Nanobody mutants against Protein yippee-like

The target was Protein yippee-like from Mesangiospermae: MAELVGPRVYSCCNCRNHVCLHDDIISKAFQGRNGRAFLFSHAMNIVVGPKEDRQLITGLHTVADIYCRDCREVLGWKYERAYEETQKYKEGKFIFEKSKIVKENW

The starting nanobody, numbered sequentially along its chain, was: EVQLLESGGGEVQPGGSLRLSCAASGFTFSSAIMSWYRQAPGKQREWVSVIHVDGRKRYAESVKGRFTISRDNAKNTLYLQMSSLRAEDTAVYYCAAVLFEGTYYVVGDYWGQGTLVTVKP

All structures and binding outcomes here were computed, and none came from an experiment.

Y105V, in CDR3 of the nanobody, was a far poorer predicted binder than the starting design, which remained the parent. Y105 had rested against target V48 and E80 and hydrogen bonded to target K78 and E80. Valine has neither the reach nor the hydroxyl for those bonds, which may be why the mutant could not be placed on the target with confidence.

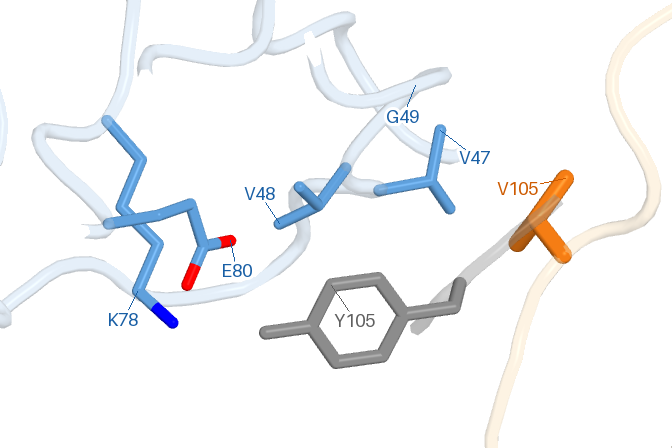
Y105V is laid onto the parent's pose near target V48, K78 and E80, with the old side chain gray, the new one orange and target residues blue. Throughout, dashed lines are the polar contacts of just the one model drawn; some don't hold up in repeat predictions, and the text doesn't count them.

V53P, in CDR2, scored far above the starting design and became the parent. Neither valine nor proline kept a steady contact with the target, so the contacts did not explain the gain. Proline restricts the backbone, and it may have steadied the loop carrying the nanobody's H52, which touched target R69 and D70.

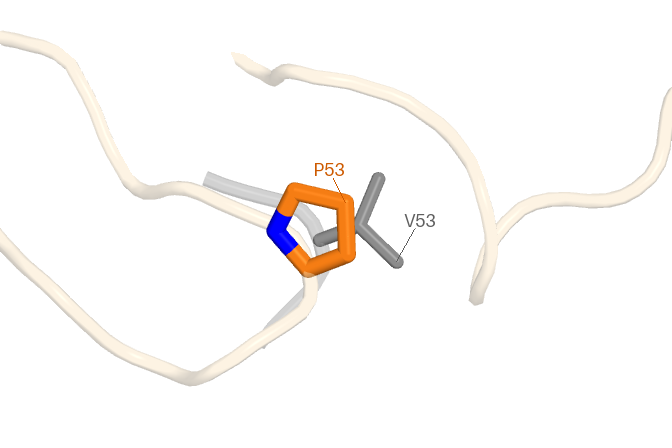
V53P is shown with no target residue close enough to draw.

Predicted binding was much weaker with Y104L in CDR3. The tyrosine had lain against target I46, V48 and F94, a hydrophobic patch on the strands, while its backbone hydrogen bonded to that of target V48. The mutant had no reliable pose. Leucine is also hydrophobic, so the patch probably called for the length and flat face of an aromatic ring.

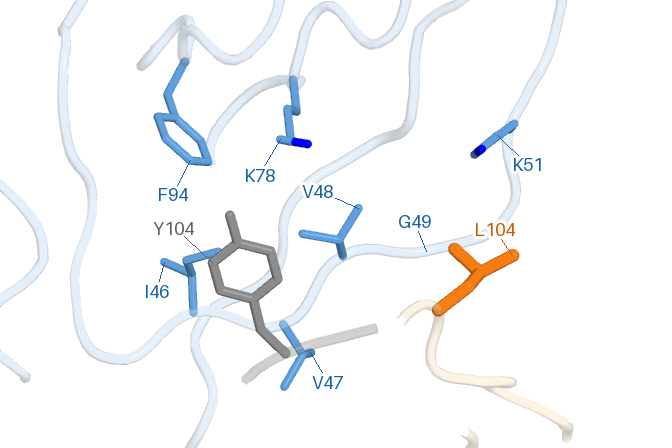
Y104L is overlaid on the parent's pose beside target I46, V48 and F94.

T103W, one position earlier, came out far behind the parent in the prediction. T103 had made a hydrogen bond through its backbone to target R69. Tryptophan could in principle keep such a bond, yet the modelled complex became uncertain, suggesting that its bulk disturbed the shape of the loop.

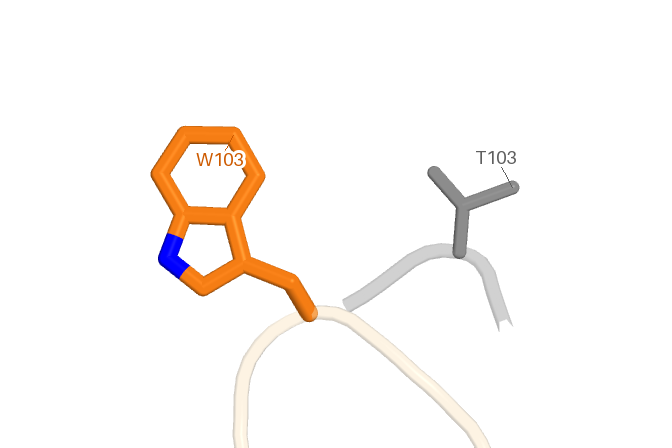
T103W is laid onto the parent's pose, with no target residue near enough to show.

In CDR2, R58Q was computed to be strongly unfavorable. R58 had formed a salt bridge with target D70, hydrogen bonded to the backbone of target C15 and leaned on target N17. Glutamine can donate hydrogen bonds but is shorter and uncharged, and the resulting loss of hold on these loops may explain why no dependable pose emerged.

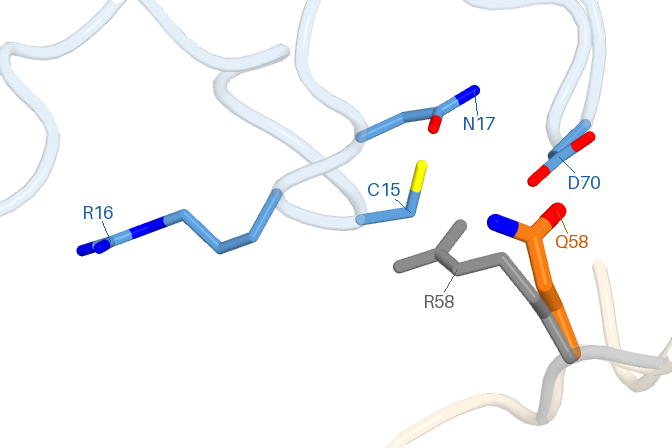
R58Q is overlaid on the parent's pose near target C15, N17 and D70.

The CDR3 mutant V106S scored far below the parent. V106 had sat against target V47 and shared a backbone hydrogen bond with target V48, whereas the mutant's placement was uncertain. Valine favors an extended backbone and covers hydrophobic neighbors, and a small polar serine probably did neither as well.

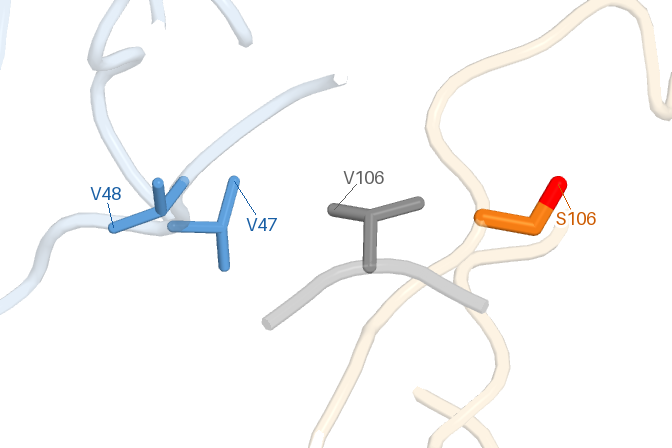
V106S is set on the parent's pose next to target V47 and V48.

H52D, in CDR2, made a much poorer predicted binder. The histidine had contacted target R69 and hydrogen bonded to target D70, and no convincing complex was modelled without it. Although aspartate might have paired with the arginine, it likely suffered from bringing a negative charge close to target D70.

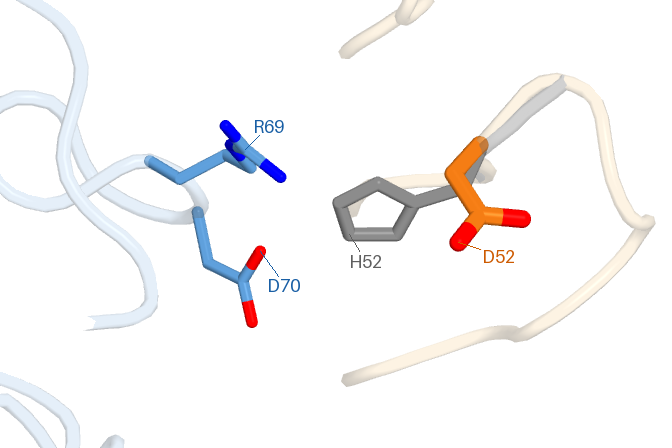
H52D is laid onto the parent's pose beside target R69 and D70.

With R58E, predicted binding was far weaker than the parent's. The mutation reversed the charge of the residue that had paired with target D70 and reached target C15 and N17, and the nanobody had no clear placement. Glutamate would be expected to repel the aspartate, though the glutamine result suggested that losing arginine was costly even without repulsion.

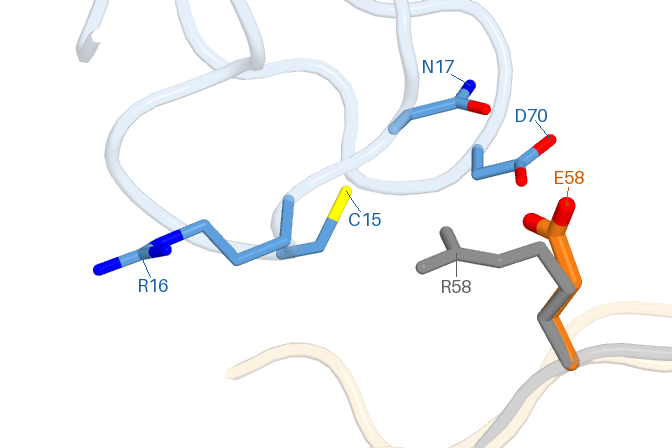
R58E is overlaid on the parent's pose with target C15, N17 and D70.

A97Q, at the base of CDR3, fell far behind in the prediction. The alanine had only grazed target R72, and the glutamine mutant gave no trustworthy pose. The nanobody's Y37, D109 and W111 also gathered around that arginine, so there may have been little room for a longer side chain.

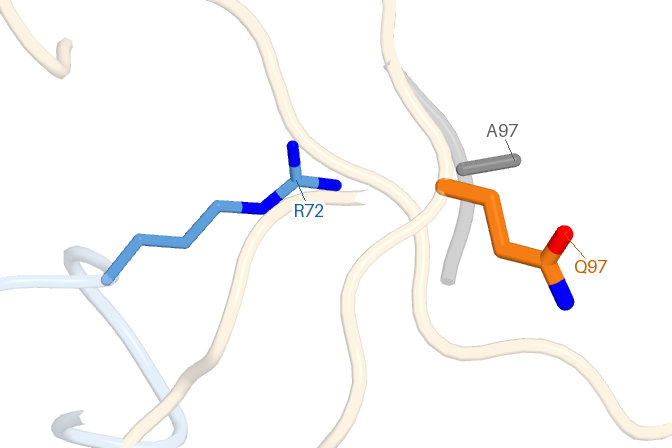
A97Q is set on the parent's pose near target R72.

Y105I was computed to be highly unfavorable. The parent's tyrosine had touched target V48 and bonded to target K78 and E80, while the isoleucine mutant could not be positioned reliably. Isoleucine offers more hydrophobic surface than valine but no polar group, so nonpolar contact alone seemed insufficient here.

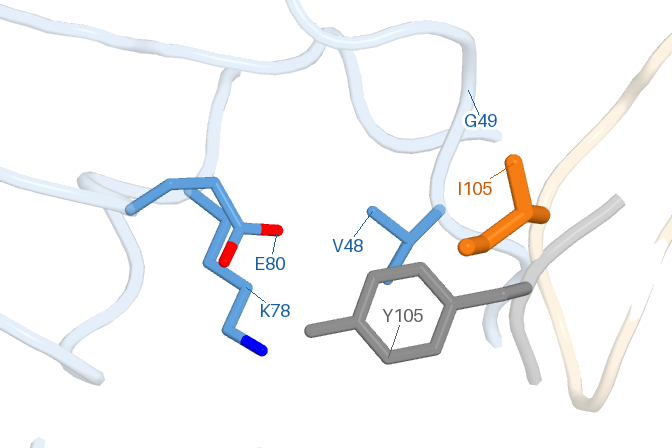
Y105I is shown with target V48, K78 and E80.

V98E, in CDR3, scored far below the parent. V98 had made only a glancing contact with target R72, and although glutamate might have been attracted to that arginine, the pose became uncertain. So slight a contact explained little, and the valine may have mattered mainly in supporting the base of the loop.

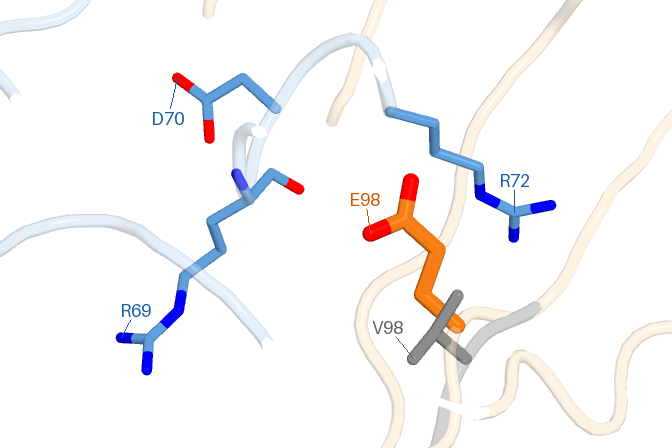
V98E is laid onto the parent's pose near target R69, D70 and R72.

Y105H was a far poorer predicted binder than the parent. Histidine just brushed target V48, and the hydrogen bonds to target K78 and E80 were gone. Its ring is aromatic and polar but shorter than tyrosine's. Together with valine and isoleucine, it suggested that this position needed both a full-sized ring and a hydroxyl at its tip.

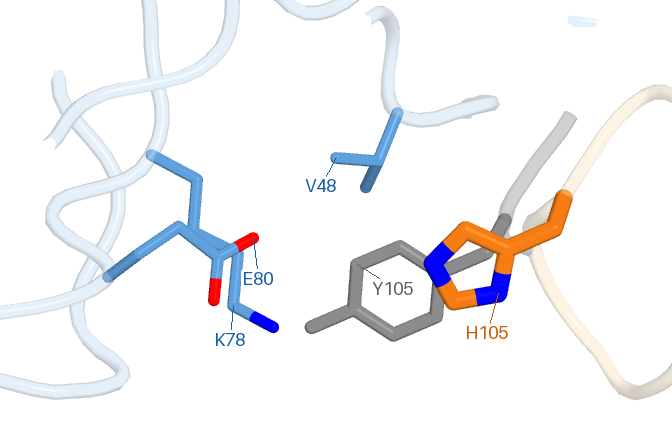
Y105H appears beside target V48, K78 and E80.

L99E, in CDR3, came out ahead in the prediction and joined V53P in the parent. Neither residue at this position held a steady contact with the target, leaving the gain without a direct explanation. Glutamate may have suited a solvent-facing position better, or complemented the positive charge of target R69 and R72 from a distance.

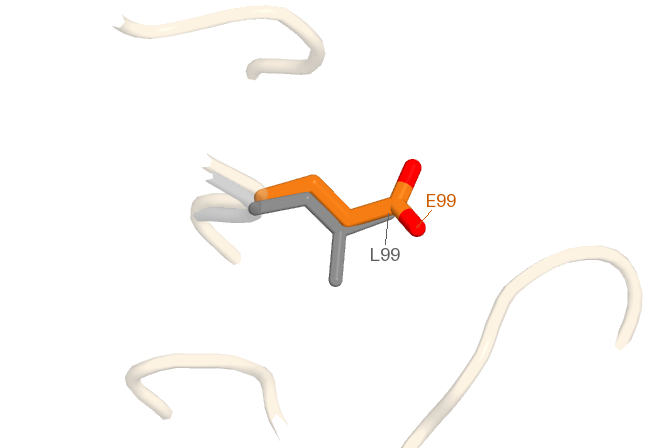
L99E is shown with no target residue within drawing range.

Predicted binding was much weaker when A97W was added to this parent. A97 now made a backbone hydrogen bond to target R72, but the tryptophan mutant had no dependable pose. Since both polar glutamine and aromatic tryptophan had fared badly, size looked like the common problem.

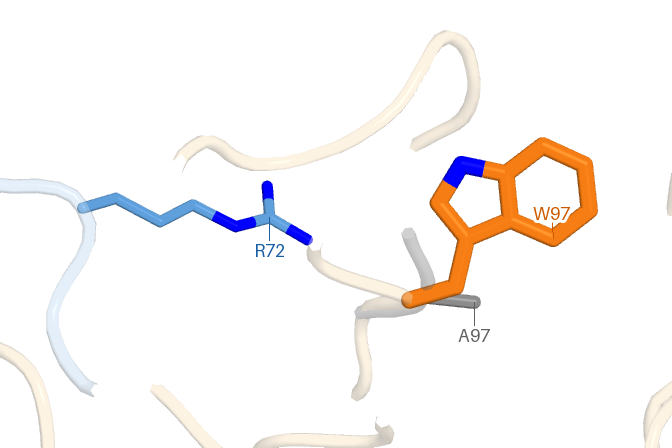
A97W is overlaid on the parent's pose beside target R72.

At the neighboring position, V98Q was computed to be strongly unfavorable. In this parent V98 lay against target R72, and replacing it left the complex poorly defined. Glutamine is neutral, so charge alone could not account for both this result and V98E. A compact, branched, nonpolar residue appeared to fit better than a long polar one.

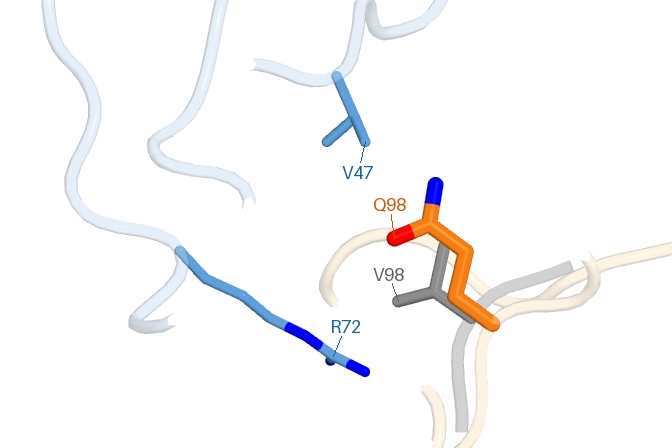
V98Q is set on the parent's pose with target V47 and R72.

The CDR2 mutant R56N scored far below the parent. R56 had no persistent contact with the target, yet the mutant could not be placed with confidence. The contacts did not explain this, although a change in loop shape or a loss of longer-range attraction to target D70 was possible.

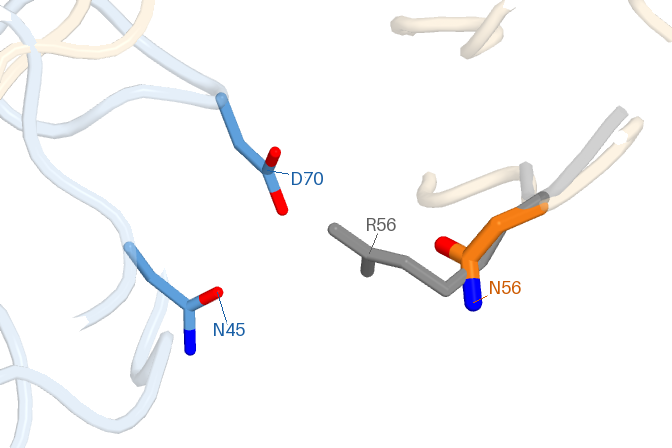
R56N is laid onto the parent's pose near target N45 and D70.

F100V, in CDR3, was a better predicted binder and was carried forward with V53P/L99E. In the parent, F100 had only skimmed target R69, and valine lightly touched both target V47 and R69. Elsewhere, the nanobody's Y104 gained a contact with target K78. The smaller residue may have let the loop settle more closely against the target's strands.

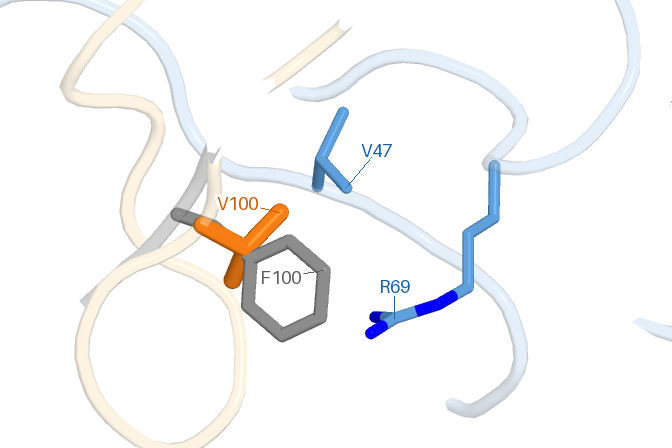
F100V is shown with target V47 and R69.

A97W, repeated on the V53P/L99E/F100V parent, came out far behind in the prediction. The alanine had still bonded through its backbone to target R72, and tryptophan again left the pose uncertain. Shrinking residue 100 had apparently made no room at the base of the loop.

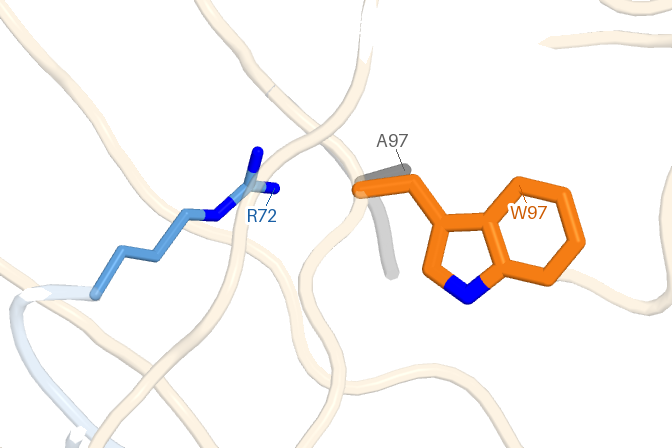
A97W is overlaid on this parent's pose next to target R72.

R58L scored below the parent, though the drop was less severe than those of R58Q and R58E. Leucine still touched target D70 but lost the salt bridge, the bond to the backbone of target C15 and the contact with target N17. The nanobody's R56 formed a new salt bridge with target D70, which may have partly compensated. Because the parent had changed since those earlier mutants, the milder loss could not be credited to leucine alone.

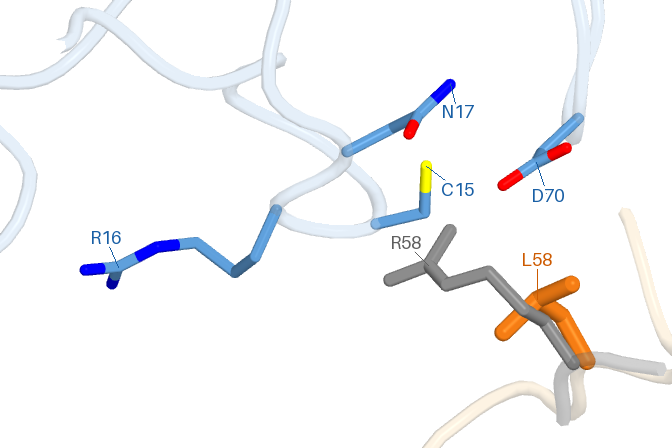
R58L is shown beside target C15, N17 and D70.

The best design overall was V53P/L99E/F100V, a far better predicted binder than the starting nanobody, with a confidently modelled interface. Its sequence was: EVQLLESGGGEVQPGGSLRLSCAASGFTFSSAIMSWYRQAPGKQREWVSVIHPDGRKRYAESVKGRFTISRDNAKNTLYLQMSSLRAEDTAVYYCAAVEVEGTYYVVGDYWGQGTLVTVKP

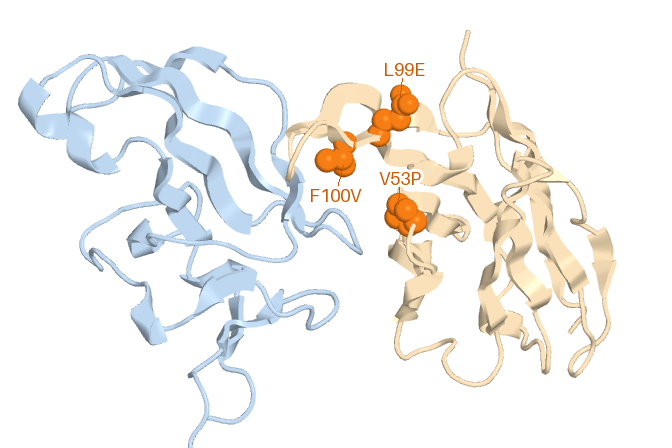
The whole final complex is shown with the target pale blue, the nanobody pale orange and the V53P/L99E/F100V side chains as orange spheres.

The predictions favored a binder that held two parts of this target. Along the target's strands, the nanobody's Y104 and V106 paired their backbones with target V48. Position 104 did best with an aromatic ring over target I46, V48 and F94, position 105 with a tyrosine reaching target K78 and E80, and position 106 with a branched hydrophobic residue against target V47. On the target's loops, the preferred partners for target D70 were histidine at 52 and arginine at 58, while a small alanine at 97 and a nonpolar valine at 98 suited the space beside target R72. The nanobody's I33, Y37, W47, V50, D109 and W111 also contacted these loops but were never varied.

The computed gains came at positions with little or no direct contact, through proline at 53, glutamate at 99 and valine at 100. The predictions disfavored smaller replacements for Y104 or Y105, acidic residues facing target D70, bulk at 97 or 103, polar residues at 98 or 106, and the loss of arginine at 56 or 58.